Designing a minibinder for the FAS1 domain of fasciclin-like arabinogalactan protein 3

The surface covered by this binder lay on the FAS1 domain of Arabidopsis thaliana fasciclin-like arabinogalactan protein 3. It combined a helical stretch bearing leucine, alanine and lysines with neighbouring strands and loops that offered tyrosine, proline and several polar side chains.

Target sequence: VNITRVLEKYPEFSTMTELLAKTELTPIINKRQTITVLALNNDAIGSISGRPEEEVKNILMNHVVLDYFDELKLKALKEKSTLLTTLYQSTGLGQQQNGFLNCTKSNGKIYFGSGVKGAPQTAEYITTVFRNPYNLSVVQISMPI

Starting sequence of the 84-residue binder: SEPWEKYVYDALEELFEMVDAVMKSEDDRRKLRLLKRAKRRMEFYLRELKRLIKENNYDPELKDIFKFVLEMKEEAEKRIRDLQ

The two are predicted to dock like this:
């Protein structure tokens, strides 16, 4: 797995690539046998890119799911709402639900949001950017979690 | 809601569960057995998808799912070759 080489092929994800390296998440992602990255293009990531590095790191860890999910696997989830484990949850830094990602299916669309009760569920799945079945999936979402 | 959707998405869930078990296995002999079992199920569902495609006027979603499951089978075949 080499998330940098995948993302560098797509100029629209250049800021995410830089922030993953700056926050030292790249080697952590690359060590995983199965991983899904919820990618933010340069427009979408702008709202978080100027924040303190530690805060950016925590946000980005919520965009790293500790399992392989491509579009078809997400569509095949039986429940309308499914909790997915993120890299942030694995750190133990979050509260009970703070580190889980909620995947919601509605009107033929797929949405993501924080697993915290009441959190917005508005980040829409846009497209699959890259698949290396079944080690790595990179999917684009519309806005940060 | 199409009449084939529940059947097909249940089948996909089954196939992804088998793939997950393969990816979690640390023993090559067990991994090989799981891959061969998964391949047989993929072959079964590819035949079912061909039938459903014909019965549903070559529905584009069914065709896309067929291509995905064919990709799953080809990846399983590659991994089987690598372990033998």
């Amino acid at each position: 797995v080499n998330i940098t080489r995948v993302l560098e092929k797509y100029p629209e994800f250049s800021t995410m690539t830089e922030l993953l390296a700056k926050t030292e998440l790249t080697p952590i992602i690359n060590k995983r046998q199965t991983i899904t990255v919820l990618a933010l293009n340069n427009d979408a990531i702008g709202s978080i890119s100027g924040r303190p590095e530690e805060e950016v790191k925590n946000i980005l860890m919520n965009h790293v799911v500790l399992d392989y999910f491509d579009e078809l696997k997400l569509k095949a989830l039986k429940e309308k709402s499914t909790l997915l484990t993120t890299l942030y949850q694995s750190t133990g830094l979050g509260q009970q639900q703070n580190g889980f990602l909620n995947c919601t299916k509605s009107n033929g669309k797929i949405y993501f949001g924080s697993g915290v009760k009441g959190a917005p569920q508005t980040a829409e799945y846009i497209t699959t950017v890259f698949r290396n079945p079944y080690n790595l999936s990179v999917v684009q979402i519309s806005m940060p979690i | 809601s199409e009449p084939w959707e529940k059947y097909v998405y249940d089948a996909l869930e089954e196939l992804f569960e088998m793939v997950d078990a393969v990816m979690k296995s640390e023993d090559d002999r067990r991994k090989l057995r799981l891959l061969k079992r998964a391949k047989r199920r993929m072959e079964f569902y590819l035949r079912e998808l061909k039938r459903l495609i014909k019965e549903n006027n070559y529905d584009p979603e069914l065709k896309d799912i067929f291509k995905f499951v064919l990709e799953m089978k080809e990846e399983a075949e590659k991994r089987i070759r690598d372990l033998q």

Every structure and binding outcome described here was predicted by computer, and none was measured. The binder faced the target with helices 1 and 3. Each mutant was compared with the parent sequence, the best design up to that point, and its mutations were carried forward only if it improved on that parent. All mutations were in the binder, and target residues are identified as such.

With Y9W and F16S, predicted affinity fell sharply. Both positions lay on helix 1, where Y9 had rested against target K75 and A76, and F16 against target L72 and K73. The mutant could not be placed reliably on the target. Exchanging a large ring for a small polar serine probably removed important nonpolar packing, although W9 may have contributed.

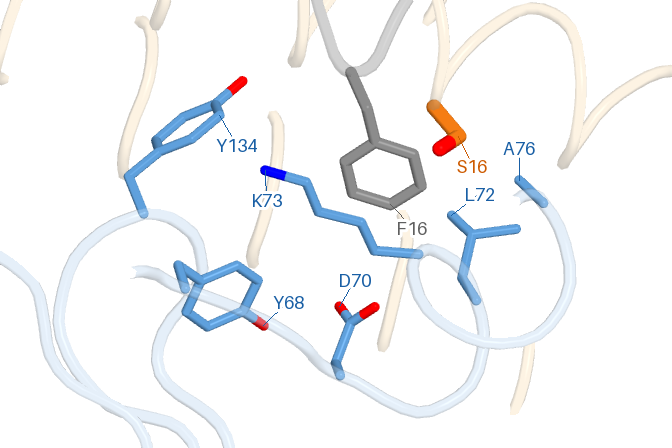
F16S near target L72, K73 and Y134, with the old side chain in gray, the new one in orange and target residues in blue. Dashes in these pictures mark polar contacts in a single prediction; a bond that most other predictions lack is treated as absent in the text.

D10E and E71T made the modelled interaction weaker. On helix 1, D10 had formed a salt bridge with target K78, whereas the longer glutamate found no lasting partner. On helix 3, threonine traded the salt bridge between E71 and target R131 for packing against target N132 and P133. The lost charge pairs may have mattered together, but neither mutation was tested alone.

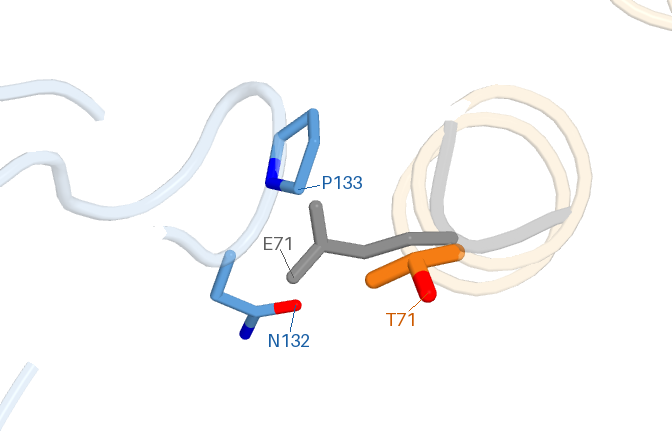
E71T beside target N132 and P133, with the old binder laid onto the new pose.

The mutant carrying Y9E, F16W and M23S was expected to be a much weaker binder. E9 left target K75 and A76 and only grazed target K78. W16 reached target Y68, K73 and Y134, but both it and L12 lost hold of target L72. Farther along helix 1, S23 replaced methionine's packing on target T34 and Y134 with a hydrogen bond to that tyrosine's backbone. Reduced nonpolar coverage was a plausible cause.

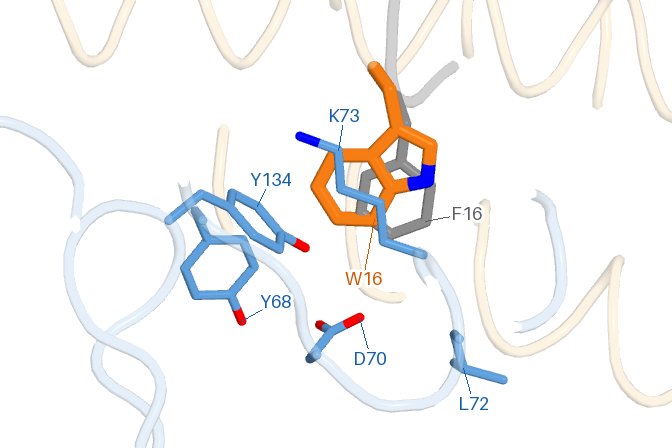
F16W among target Y68, L72, K73 and Y134.

Pairing F16W with E75N also lowered predicted affinity greatly. Here W16 kept target L72 and K73 and added target A76 and Y134. On helix 3, N75 exchanged packing on target Y134 for hydrogen bonds to target N132 and the backbone of target P133. These local contacts did not explain the fall, though elsewhere D10 and E13 lost interactions with target K78.

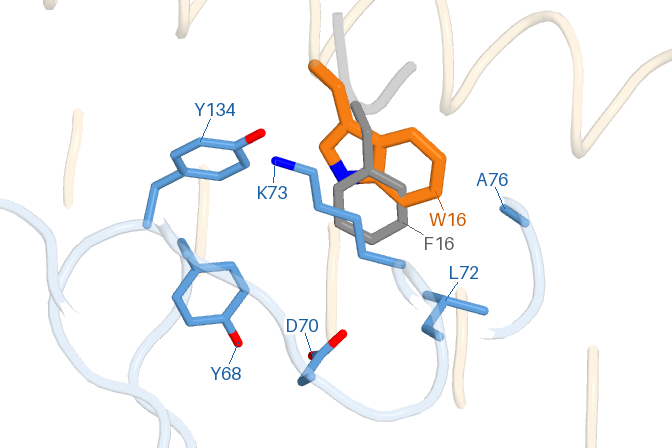
F16W beside target L72, K73, A76 and Y134.

After F16Q and M72L, the modelled interaction became far weaker. F16 had covered target L72 and K73, and M72 on helix 3 had met target Y134, but no dependable arrangement of the complex emerged for the mutant. As with serine, a polar residue at position 16 seemed a poor substitute for a ring, although the effect of M72L could not be separated.

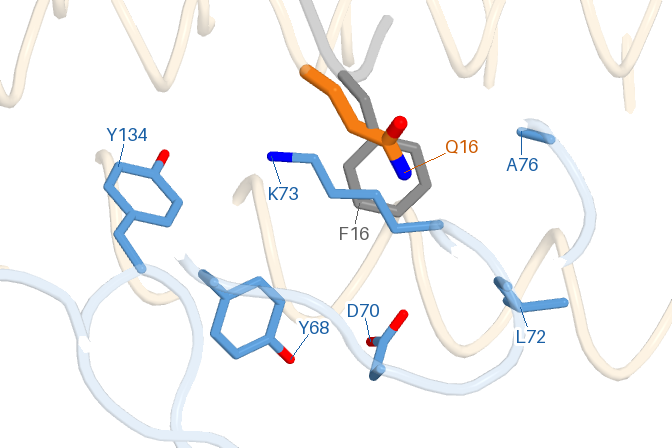
F16Q near target L72, K73, A76 and Y134.

V19M with E71T raised predicted affinity. M19 on helix 1 lay against target Y134, as valine had, and T71 again gave up target R131 for target N132 and P133. Y9 gained a hydrogen bond to target K75, while R79 lost its bonds to target P133 and N135. Since E71T had also appeared in a poorer mutant, a closer fit of flexible methionine against the tyrosine was a reasonable but unproven explanation. Both mutations entered the parent sequence.

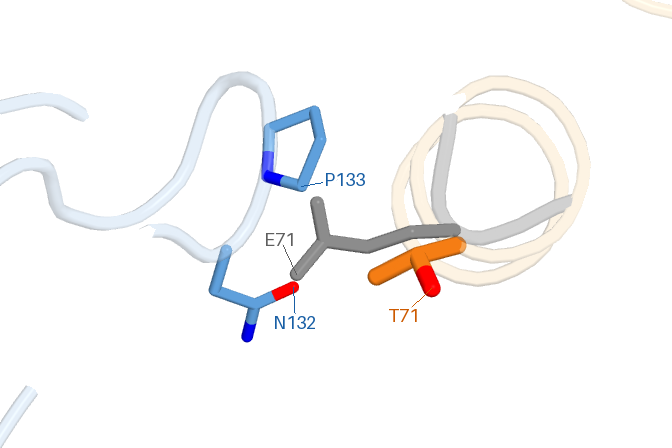
E71T next to target N132 and P133, with the old binder superimposed on the new pose.

L12D, E61Q and E75S together weakened the modelled interaction severely, leaving no trustworthy bound structure. In the parent, L12 on helix 1 had touched target L72, E61 on helix 3 had paired with target K75, and E75 had leaned on target Y134 and N135. Burying a charged aspartate beside a leucine would be costly, and the lost charge pair may have added to the damage.

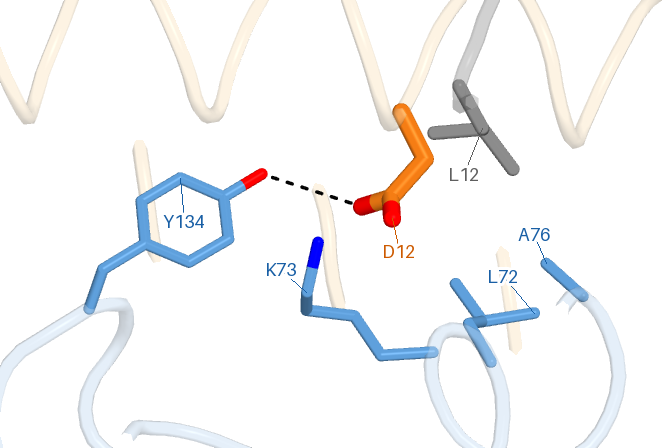
L12D near target L72, K73 and A76.

Predicted affinity hardly moved with F68T and E75Q. On helix 3, F68 had spanned target Y68, D70, L72, R131 and P133. The smaller threonine retained target L72 and formed a hydrogen bond to target R131, while Q75 only brushed the region around target P133. That bond, and new contacts from M23 and K31 to target Q33, may have offset the lost packing.

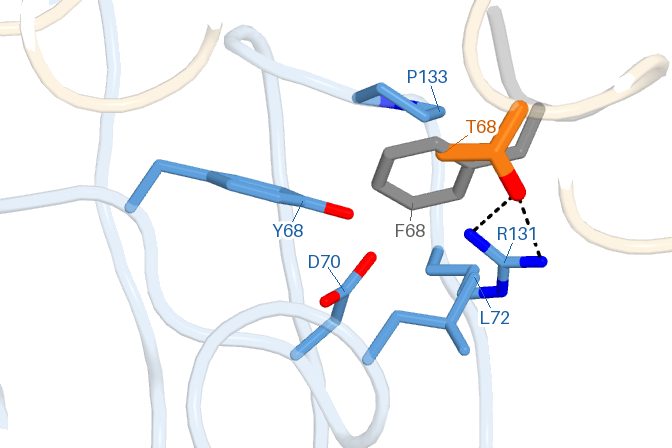
F68T among target D70, L72, R131 and P133.

The combination of M23Q, F68Y and E75N was expected to give a stronger binder. Q23 stayed against target T34 and formed hydrogen bonds to target D67 and the backbone of target L66. Binder Y68 preserved most of the ring's packing and added a hydrogen bond to target D70. N75 bonded to target N132 and N135 and the backbone of target P133. Matching polar groups along the interface probably helped, though no single mutation could be credited. All three were carried forward.

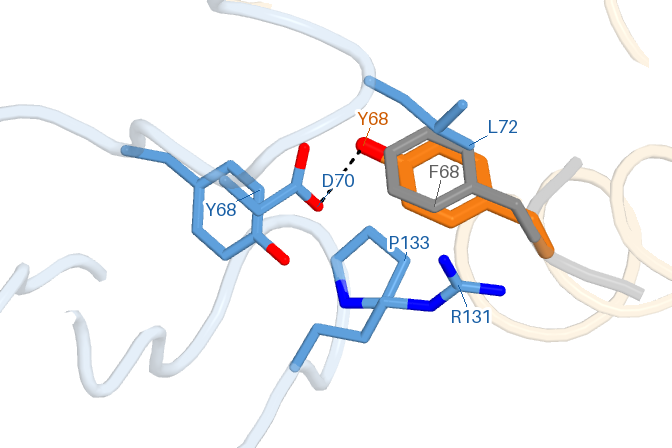
F68Y among target D70, L72, R131 and P133.

M19L and N75S left the modelled interaction about as strong as before. Leucine took over methionine's contact with target Y134, suggesting that either nonpolar side chain suited the ring. The short S75 lost asparagine's hydrogen bonds and made only glancing contact, so those bonds appeared dispensable in this setting.

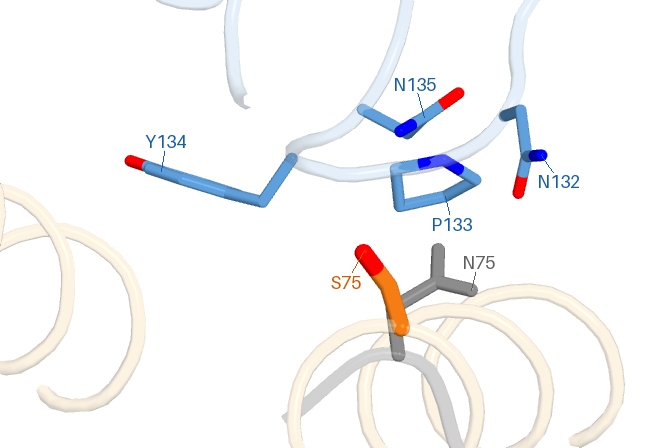
N75S beside target N132, P133, Y134 and N135.

With Y9E and R79L, predicted affinity was essentially unchanged. E9 gave up the tyrosine's contacts with target L72 and K75. Near the end of helix 3, L79 still touched target Q33 but could not reproduce arginine's hydrogen bonds, including those to target T34 and N135. I65 regained target L72, but the contacts did not clearly explain why the losses cost so little.

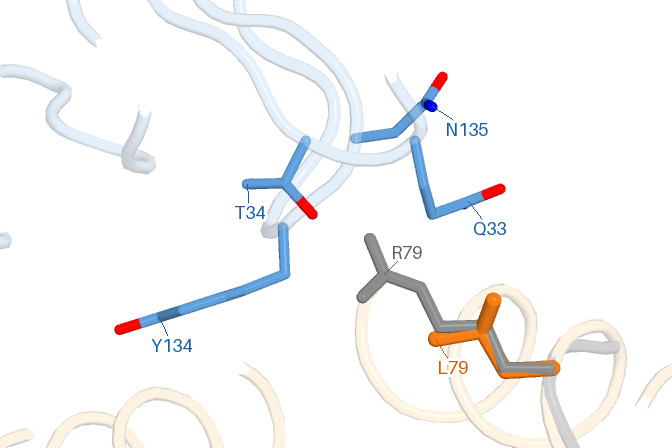
R79L near target Q33, T34, Y134 and N135.

The modelled interaction grew stronger with E13Y and K63V. On helix 1, E13 had formed a salt bridge with target K78. Tyrosine instead lay against target L77 and K78 and made a hydrogen bond to target E79. A ring can cover the nonpolar stem of a lysine while its hydroxyl reaches a polar neighbour. Position 63 on helix 3 had no persistent target contact before or after, making Y13 the likelier contributor, though it was not tested alone. Both mutations joined the parent sequence.

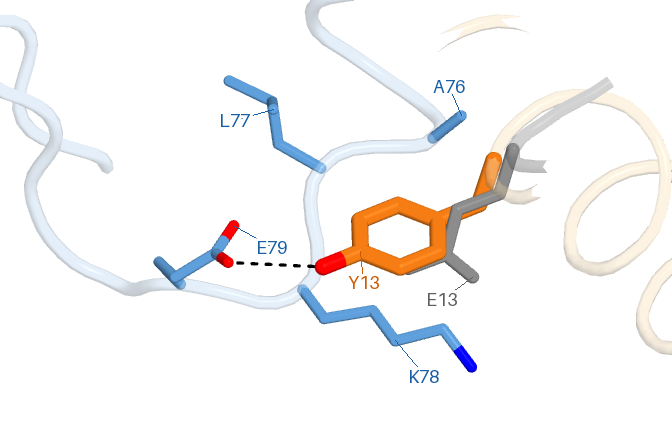
E13Y alongside target A76, L77, K78 and E79.

F16Y and L70M produced no appreciable change in predicted affinity. Y16 kept the ring's contacts with target L72, K73, A76 and Y134 and added a hydrogen bond to the backbone of target K73. Hydrogen bonds lost at binder positions 13, 23 and 75 may have cancelled any benefit. Position 70 on helix 3 did not engage the target with either side chain.

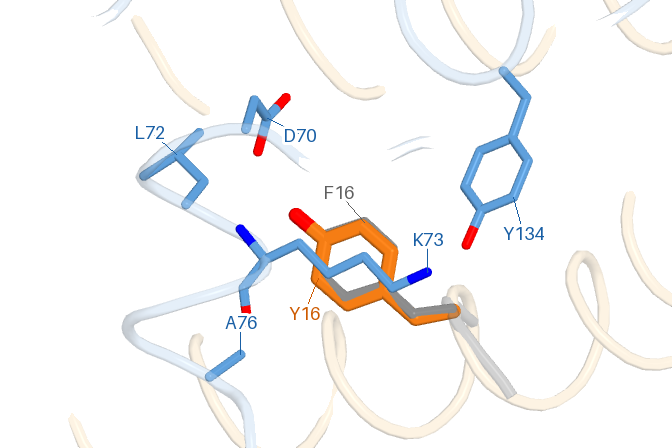
F16Y beside target L72, K73, A76 and Y134.

The Y68V and R79N mutant was expected to be a slightly weaker binder. Valine still reached target L72, R131 and P133 but lost both packing and hydrogen bonding with target D70. The shorter N79 no longer met target Q33. Retention of most of the nonpolar contact at position 68 may have kept the penalty small.

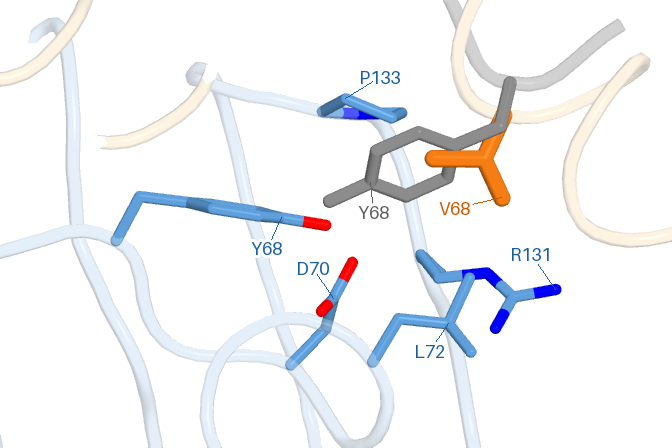
Y68V among target D70, L72, R131 and P133.

Predicted affinity held steady with D10E and F16W. E10 again lost the salt bridge to target K78, while W16 preserved the contacts of phenylalanine. Y9 lost its packing, and R79 gained hydrogen bonds to target Q33, T34 and Y134. Both mutations had earlier appeared in poorer mutants, so their effects probably depended on the surrounding sequence.

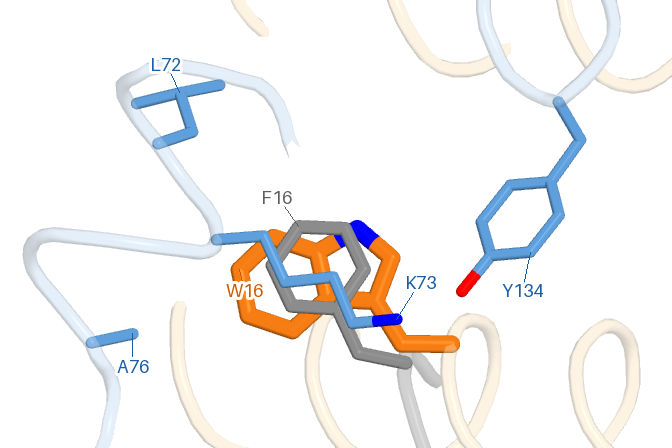
F16W next to target L72, K73, A76 and Y134.

Y9E, Y13R and T71M made little difference to the strength of the modelled interaction. E9 only skimmed target K75 and A76, where tyrosine had packed. R13 left target L77 and E79 but rested on target A76 and K78, bonding to the alanine's backbone despite the lysine's like charge. M71 kept target P133 and added target N132. These gains may have balanced the loss of the rings.

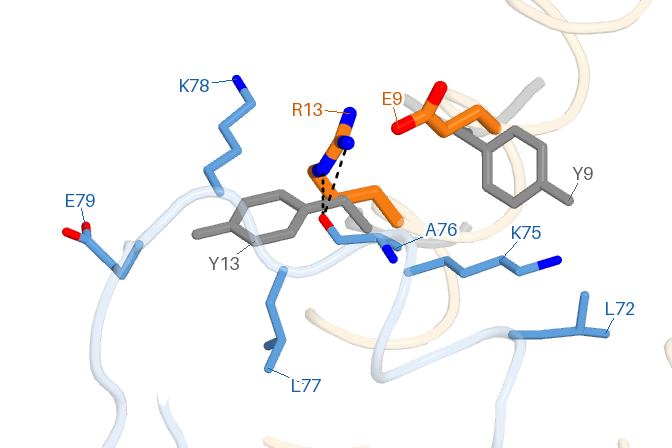
Y13R and Y9E near target K75, A76, L77, K78 and E79.

The best design overall carried E13Y, V19M, M23Q, K63V, F68Y, E71T and E75N. Its interface was modelled with confidence, and it was expected to be a far stronger binder than the starting design.

Final sequence: SEPWEKYVYDALYELFEMMDAVQKSEDDRRKLRLLKRAKRRMEFYLRELKRLIKENNYDPELVDIFKYVLTMKENAEKRIRDLQ

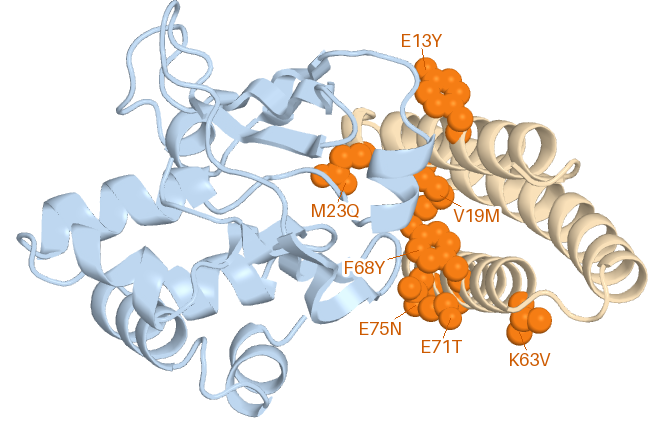
The whole final complex, with the target in pale blue, the binder in pale orange and side chains that differ from the start as orange spheres.

Taken together, the predictions favored a nonpolar centre over target L72 and Y134, surrounded by hydrogen bonding groups. On helix 1, this meant an aromatic ring at position 16, where phenylalanine served and tyrosine or tryptophan was tolerated in the final background. It also meant methionine or leucine at 19, tyrosine at 13 beside target L77 to E79, and glutamine at 23 near target T34. On helix 3, the favored design placed tyrosine at 68 against target D70, L72 and R131, threonine at 71 and methionine at 72 against target P133, and asparagine at 75 between target N132 and N135.

Binder positions 9, 13, 68, 71, 75 and 79 accepted quite different side chains in some combinations, and individual salt bridges could be given up. The clearest things to avoid were serine or glutamine at 16 and aspartate at 12, all facing target L72 and all found in mutants with far lower predicted affinity. Because mutations always came in groups, these preferences remained inferences about combinations.